Target, serine O-succinyltransferase from Litchfieldella anticariensis: MPDARRFIELPGPVRMYRGGELPSVTIAYETWGELRGQGDNALLLFTGLSPSAHAASSMADPSPGWWEYMIGPGKPIDTERFFVIAINSLGSCFGSTGPASINPATGQPYRLDFPKLSVEDIVAAARGACRALGIDHVHTVAGASLGGMDALAYAVMYPGTYRDIISISAAAHATPFTIALRSIQREAVRADPAWAGGNYAPGEGPKDGMRVARQLGILTYRSAEEWLQRFDRERLEGSDDSANPFAMAFQVQSYMEANARKFADRFDANCYLYLSQAMDLFDMAEHGDGSLEAAVRRIDAKRALVAGVTTDWLFPLWQQRQVAELLEHAGVAVSYHELGSIQGHDAFLVDSERFAPMVAEFLAHSS

Starting design, a 73-residue minibinder: DVEVEEEEFEYDGKTVTITKYTFDRDALEDLDGFDDPDRDVTIYQLVVVDNDNGDTVLEALAKTRRDALLKLL

Co-folded model of the target and the binder:
């Protein structure tokens, strides 16, 4: 398999926002385009919970990336203009240090010895990686979902080190609804006996619990309207002949199982638990002594793109509206969009007709 | 799994290499919501080298061999 990942070791030890430290940190990343000046055209891209650093195809790895329509020559994030850096999150399992990484002190995976993870830790590690590449100032910090929370956290933590922000389908804090949902997902994982208190062998672990957790995720990433339009009541071929009363009967069940199995085979369970918990714990108001307005006032971006989707269950529009309004009060020039997609939280990945022009127009005016 | 096929020919004083990658759909990250999980993904990589000085003068990716060849024009 082609592999465009590059790796950088941060100066260690690395102190964690909620306590503890890591003796060493490696960050996996990928880049597109050519760096100009001192980072004048650098765009730092954060991922959602589950993607790797492979956001787009490249000469080094021509396989399609997770945001293929968005990034590349002549695309909305135009790699003929921008030097794009995509980061595999600290705490993830696609080359960056996380719970599945070897602890140099013991020679064994960290597992639950990995320190409590925060969005702030993901952001600090990404900044450390940029600085190790000689980039002290980026043009844009960007992301969607967790990555959009990361972009906001970066902006509040490191004023003077960026020009513009893109935060899509994200929020300044988790809501009780999403905390409850992620709590159920994590319970499904931890209740699986194969989780073994986090001590499962590499490549093994709580695959049944991970499948259940992922199915809940998939269900909530799309609107009920889209599920109805896509699957309706379509039956699986031959399902009416099964003697098993609980055999799969509907196309939607087959889709859910296949997607969940793919995720469970690919993503490490402890990394999933840590990243999921980090999203629940994020509260941007902590950077303003309990006041979100005070925290946002620290942001000195020139411009921001803030967008949300009308059918998003996980990150409702009022959260994007809140962020946009507070940024405007802080003097940031905000391009705010409420998009009427039926594709829910996943719209930024799949509704290119709505998202591509919006991003392209924003970045076209950033020269 | 990935299958790799390469062809090479000369054009207008340059060496043209076209590499066809066929990726197993199950080995790729989920790129859109309702993928066809059984369909492989094919990408063509084009590299063009000037025969006089050995410099790479063109690098590109395309979805079809025809689109890759059109980059030479």
């Amino acid at each position: 398999m082609p592999d465009a990942r590059r790796f950088i070791e941060l100066p260690g030890p690395v102190r964690m926002y909620r306590g503890g430290e890591l003796p060493s940190v490696t960050i996996a990343y990928e880049t597109w385009g050519e760096l100009r000046g001192q980072g004048d055209n650098a765009l730092l891209l954060f991922t959602g919970l589950s993607p790797s650093a492979h956001a787009a195809s490249s000469m080094a790895d021509p396989s399609p990336g997770w945001w293929e329509y968005m990034i590349g020559p002549g695309k909305p994030i135009d790699t003929e203009r921008f030097f794009v850096i995509a980061i595999n999150s600290l705490g993830s399992c696609f080359g960056s240090t996380g719970p599945a990484s070897i602890n140099p002190a013991t020679g064994q995976p960290y597992r639950l010895d990995f320190p409590k993870l925060s969005v702030e830790d993901i952001v600090a590690a990404a900044r450390g990686a940029c600085r190790a590449l000689g980039i002290d100032h980026v043009h844009t910090v960007a992301g969607a979902s967790l990555g959009g929370m990361d972009a906001l956290a970066y902006a509040v933590m490191y004023p003077g080190t960026y020009r513009d922000i893109i935060s899509i389908s994200a929020a300044a804090h988790a809501t009780p609804f999403t905390i409850a949902l992620r709590s159920i997902q994590r319970e499904a994982v931890r209740a699986d006996p194969a989780w073994a208190g986090g001590n499962y062998a590499p490549g093994e672990g709580p695959k049944d619990g991970m499948r259940v957790a992922r199915q809940l995720g998939i269900l909530t990433y799309r609107s009920a309207e889209e599920w109805l339009q896509r699957f309706d009541r379509e039956r699986l071929e031959g399902s009416d002949d099964s003697a098993n009363p609980f055999a799969m009967a509907f196309q939607v069940q087959s889709y859910m199982e296949a997607n969940a199995r793919k995720f469970a085979d690919r993503f490490d369970a402890n990394c999933y638990l840590y990243l999921s918990q980090a999203m629940d714990l994020f509260d941007m108001a902590e950077h303003g002594d309990g006041s979100l307005e005070a925290a946002v006032r620290r942001i000195d971006a020139k411009r921001a793109l803030v967008a949300g989707v009308t059918t998003d269950w996980l990150f409702p529009l009022w959260q994007q509206r809140q962020v946009a309004e507070l940024l405007e009060h802080a003097g940031v020039a905000v391009s705010y969009h409420e998009l009427g997609s039926i594709q829910g939280h996943d719209a930024f990945l799949v509704d290119s007709e709505r998202f591509a022009p919006m991003v392209a127009e924003f970045l076209a005016h950033s020269s | 799994d990935v299958e790799v096929e390469e062809e090479e020919f000369e054009y207008d004083g340059k060496t043209v290499t076209i590499t066809k990658y066929t990726f197993d759909r199950d080995a790729l990250e989920d790129l859109d919501g309702f993928d066809d999980p059984d369909r492989d993904v094919t990408i063509y990589q084009l590299v063009v080298v000037d025969n006089d000085n050995g410099d790479t003068v063109l690098e590109a990716l395309a979805k079809t061999r025809r689109d890759a060849l059109l980059k030479l024009l």

The site is largely made of loops. The binder's strands rest on target M1, P2 and the S57–P64 stretch, while its first helix lies among target S52, W66, R222, Y255 and R266. Every binding verdict here comes from scoring the interface of a predicted structure, so neither structures nor outcomes are measured.

The first candidate carries D32S as D32→S and, beside it, F34→D, and predicted target engagement improves over the start. Binder F34 lay against target R222, R230, F231 and Y255. D34 instead forms salt bridges with both arginines, despite the like charge of target E226 nearby, and binder S32 adds a backbone hydrogen bond to target R222. Charge pairing plausibly helps, though neither mutation is tested alone. Both carry forward into the running best.

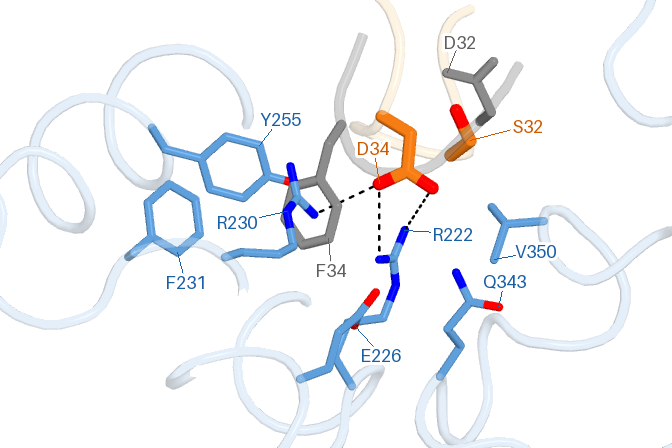
F34→D and D32→S near target R222, E226 and R230, with old side chains gray, new ones orange and target residues blue. Here and below, any dashes link polar atoms that lie close in one sampled model; the description keeps to bonds found in a majority of the models.

With S32→L, D34→W and D35→G, predicted affinity falls far below the running best. The binder shifts, placing L32 on target G65 and W66, and W34 on target W66, L349 and V350, while binder G35 makes little contact. The new packing apparently cannot make up for the lost salt bridges in this pose.

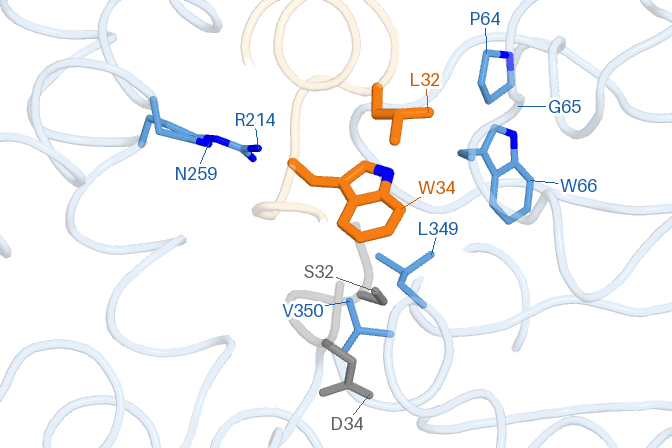
D34→W and S32→L near target W66, L349 and V350, with the old binder overlaid on the new pose.

A candidate with E29→Y, S32→L, G33→I and D34→W is set against the running best, and its modelled binding is superior. In a shifted pose, binder Y29 trades the glutamate's hydrogen bonds with target S52 for one to the target S50 backbone, and lies against target F94 and R266. Binder D30 takes over the bonds to target S52. Binder I33 adds bulk against target S50 and P51, its backbone bonding to target R214, and binder L32 meets target K262.

Binder W34 gives up the salt bridges but covers target L349 and V350 and hydrogen-bonds to the target W66 backbone. Since the previous candidate also had L32 and W34, their value seems to depend on binder positions 29 and 33. All four mutations are kept.

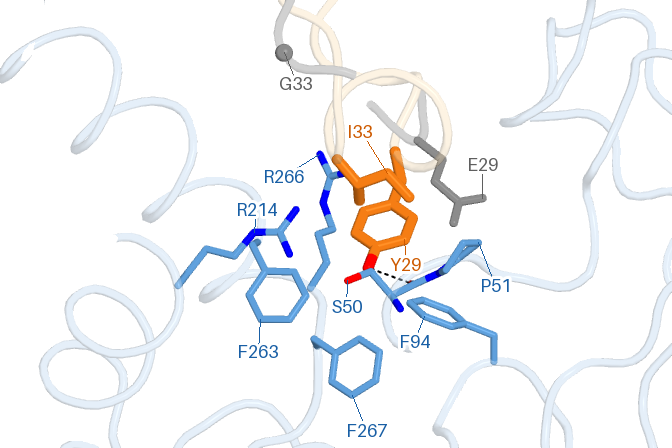
E29→Y and G33→I among target S50, P51, F94, R214 and R266.

After L31→V and V48→A, computed affinity is much lower, and the binder cannot be placed reliably. Binder L31 only grazed target P64 and G65, and binder V48, in the third strand, had no stable contact, so the interface offers no clear explanation.

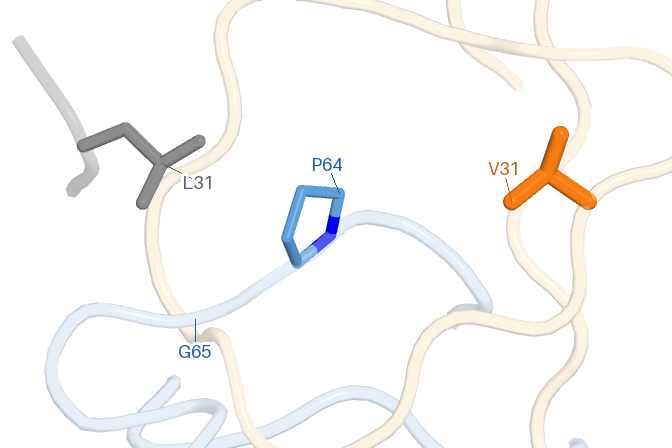
L31→V beside target P64 and G65, with the variant overlaid on the earlier pose.

Together, Y29→D, L32→D, W34→D and Q45→R are predicted to reduce affinity sharply. The pose moves, and although binder D29 pairs with target R266, the packing against target F94, K262 and V350 that the replaced residues supplied is gone. Binder R45 still touches target M59 but loses the glutamine's hydrogen bond. Small acidic groups seem a poor substitute for the helix's large nonpolar surfaces.

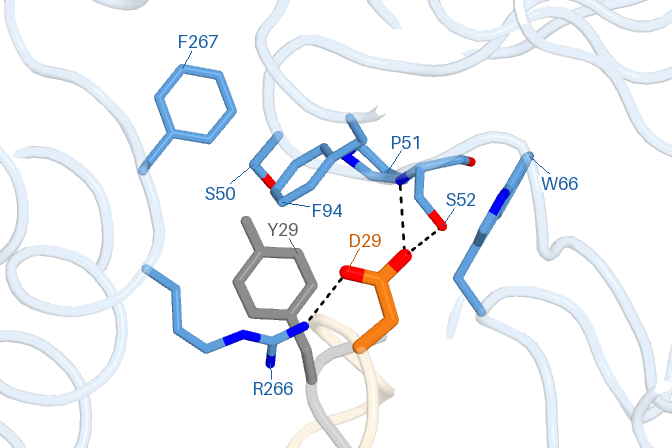
Y29→D among target S50, S52, F94 and R266.

L31→V with N53→T leaves predicted engagement comparable to the running best, which stays in place. Binder V31 rests on target P64, loop position 53 has no lasting contact either way, and binder D26 loses its backbone bond to target R266. Valine thus looks tolerable at 31, which casts suspicion on V48→A in the earlier pairing, perhaps through the binder's own fold.

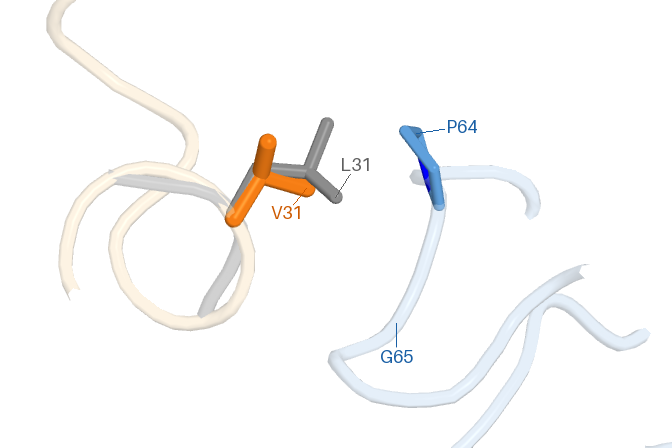
L31→V beside target P64 and G65.

For L31→V with A60→M, expected affinity falls. Binder position 60, in the fourth strand, only brushes target M59 before and after. Binder V31 gains a backbone bond to target K262, but binder L32 moves from that lysine to target L349, and binder I33 leaves target S50. This rearrangement of the helix's contacts may account for the loss.

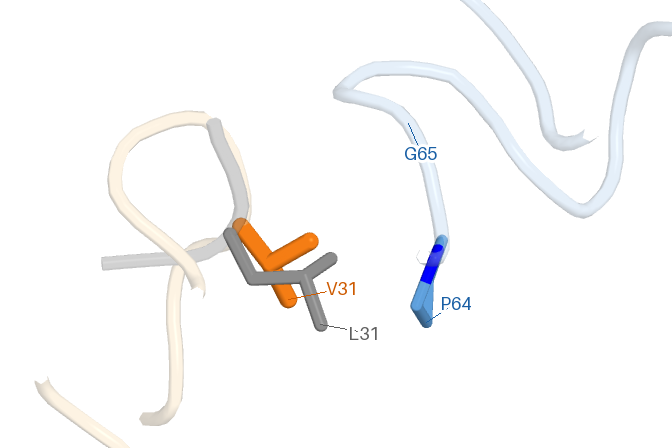
L31→V with target P64 and G65 alongside.

Set against the running best, the candidate with A27→D, L31→V and L58→A is inferior in modelled binding. Binder position 27 loses target M1, and positions 31 and 58 hold no stable contact. As the pose shifts, binder F23 leaves target P2 and binder Y29 leaves target F94. The damage may be indirect, and no single mutation can be blamed.

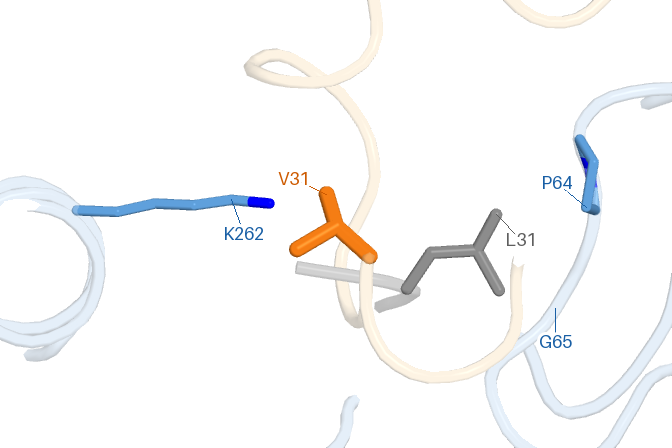
L31→V near target P64, G65 and K262.

After D30→Q and L32→D, predicted affinity is far lower, with no dependable pose. Binder D30 had bonded to both the side chain and backbone of target S52, a fit that the longer, neutral glutamine may not reproduce. Binder L32 had lain against target K262, and an opposite charge there does not rescue the candidate.

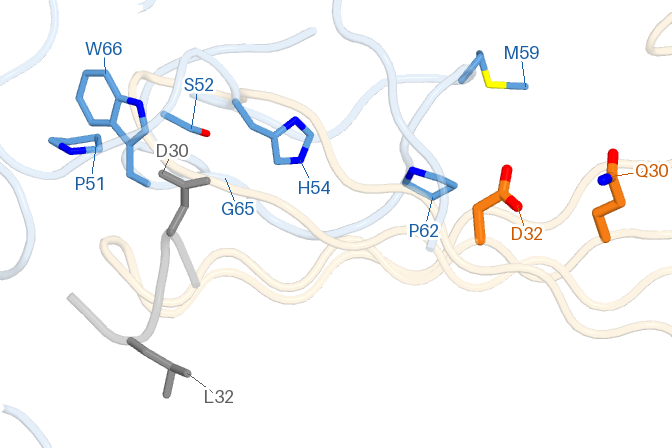
D30→Q and L32→D near target S52 and W66, with the variant overlaid on the earlier pose.

Combining F23→L, Y29→E, A60→G and L61→I is a strongly affinity-reducing change in the model, and again no placement is trustworthy. Binder F23 had covered target M1, P2, P62 and S63, and binder L61 had covered target S57–M59 and P62. Losing the aromatic rings at 23 and 29 probably costs packing, and glycine may loosen the strand.

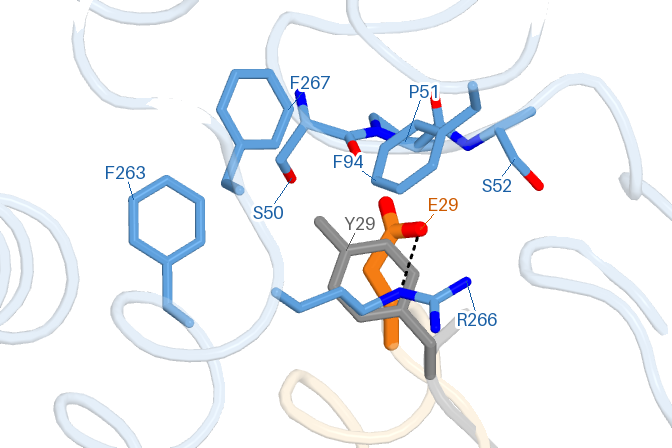
Y29→E near target S50, F94 and R266, with the variant overlaid on the earlier pose.

With A27→D, I43→V and D55→E, predicted engagement improves on the running best. The contacts do not show why: binder position 27 still touches target M1, position 43 still touches target P62, and position 55 has no consistent partner. All three mutations carry forward. A27→D is evidently acceptable here, although it appeared earlier in a losing set.

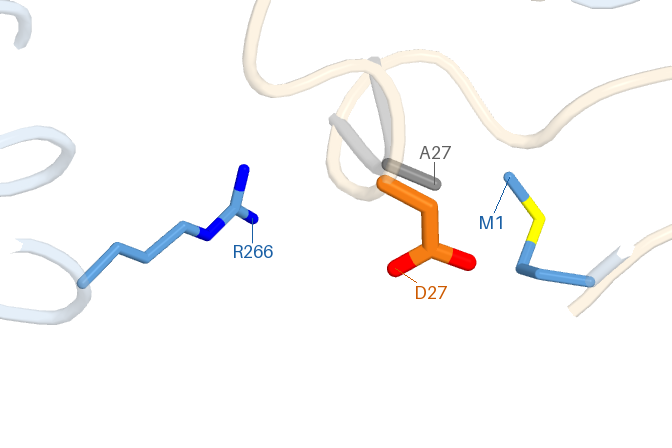
A27→D near target M1 and R266.

For D26→E, L31→E and E59→Y, computed affinity drops steeply. Binder E26 exchanges a backbone bond with target R266 for contact with target K262. Binder E31 leaves target P64 for a salt bridge with target R214, which also brings it near the like charge of target D346. Binder Y59 gains bonds to the backbone of target S58 and M59, but in the shifted pose binder Y29 loses target F94 and R266, which likely outweighs the gains.

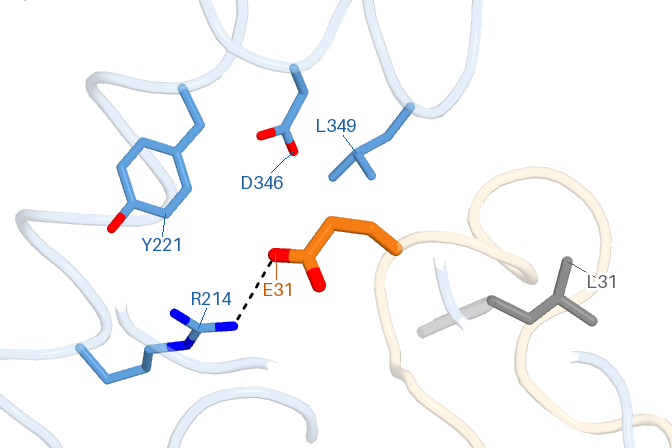
L31→E near target R214, D346 and L349, with the old binder overlaid on the new pose.

The candidate with Y29→R and L31→V proves far inferior to the running best in predicted binding. Binder R29 only skims target S52 and H54, the pose moves, and binder L32 and I33 lose their packing. Since V31 was tolerated once, arginine is the likelier cause: it removes the ring and introduces positive charge at a position that faced target R266.

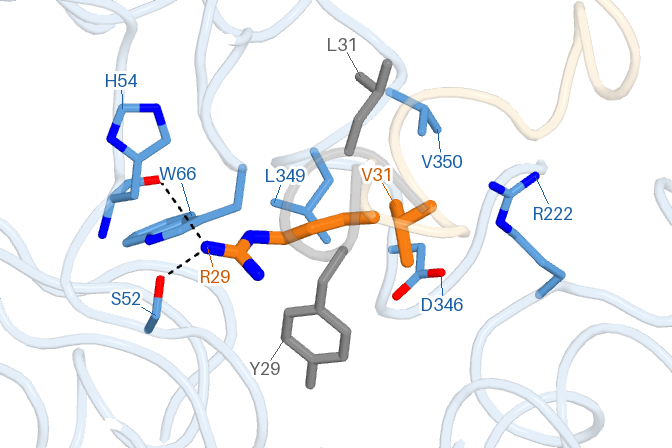
Y29→R and L31→V near target S52, H54 and W66, with the old binder overlaid on the new pose.

After D1→W, Y29→W, W34→S and E59→M, expected affinity is much lower. Binder W29 retains the tyrosine's contacts and adds target F263 and F267, while contacts at binder positions 1 and 59 are unchanged. Binder S34, however, loses the hold on target W66, R222, L349 and V350. That is the most plausible cause, and the worth of W29 alone remains unknown.

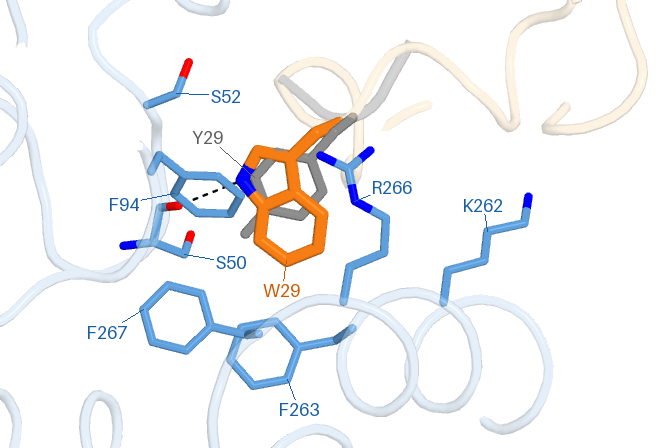
Y29→W among target F94, F263, R266 and F267.

The set L28→D, Y29→F and E55→N is predicted to weaken binding greatly. Binder D28 gives up the leucine's contact with target P64. Binder F29, lacking a hydroxyl, loses the bond to target S50 and ends up grazing target G65 and W66 in a shifted pose. Either loss could matter, while binder position 55 still has no stable contact.

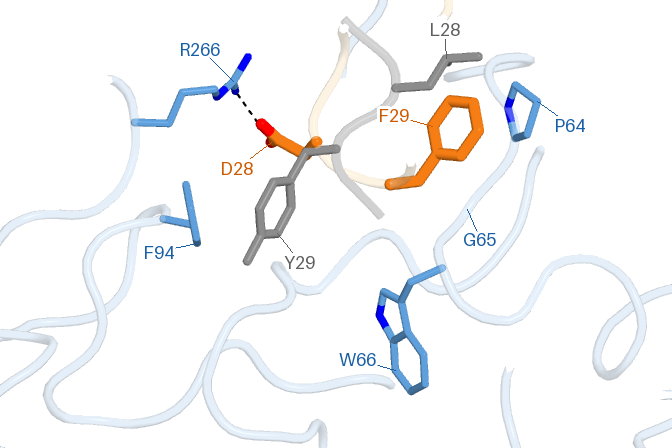
Y29→F and L28→D near target P64, W66, F94 and R266, with the old binder overlaid on the new pose.

The best design overall differs from the start by A27→D, E29→Y, D32→L, G33→I, F34→W, I43→V and D55→E. Its interface is modelled with confidence, and its predicted binding is far better than that of the start.

Final design: DVEVEEEEFEYDGKTVTITKYTFDRDDLYDLLIWDDPDRDVTVYQLVVVDNDNGETVLEALAKTRRDALLKLL

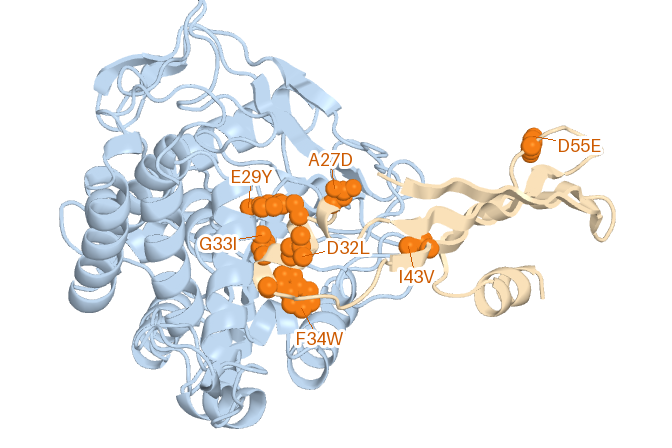
The final complex, with the target pale blue, the binder pale orange and side chains that differ from the start as orange spheres.

The predictions favor a first helix that combines bulky side chains with hydrogen bonds to the target's loop backbone. Binder position 29 suits tyrosine, which reaches target S50 while lying against target F94 and R266. Position 30 suits aspartate, for target S52. Leucine at 32 and isoleucine at 33 cover target K262 and S50–P51, and in their company and that of Y29, tryptophan at 34 spans target W66, L349 and V350. Outside the helix, binder Y21, F23, L28 and L61 supply aromatic or aliphatic surface against the target's N-terminus and S57–P64 loop.

The predictions disfavor charged residues at binder position 29 and small polar ones at 34 once this arrangement is in place, as well as new acidic residues at 28, 31 or 32, even with basic target residues nearby. Trimming binder V48 or L58 to alanine also looks risky, although neither has a stable target contact. Because the mutations always come in groups, these preferences are inferences about combinations more than rules for single positions.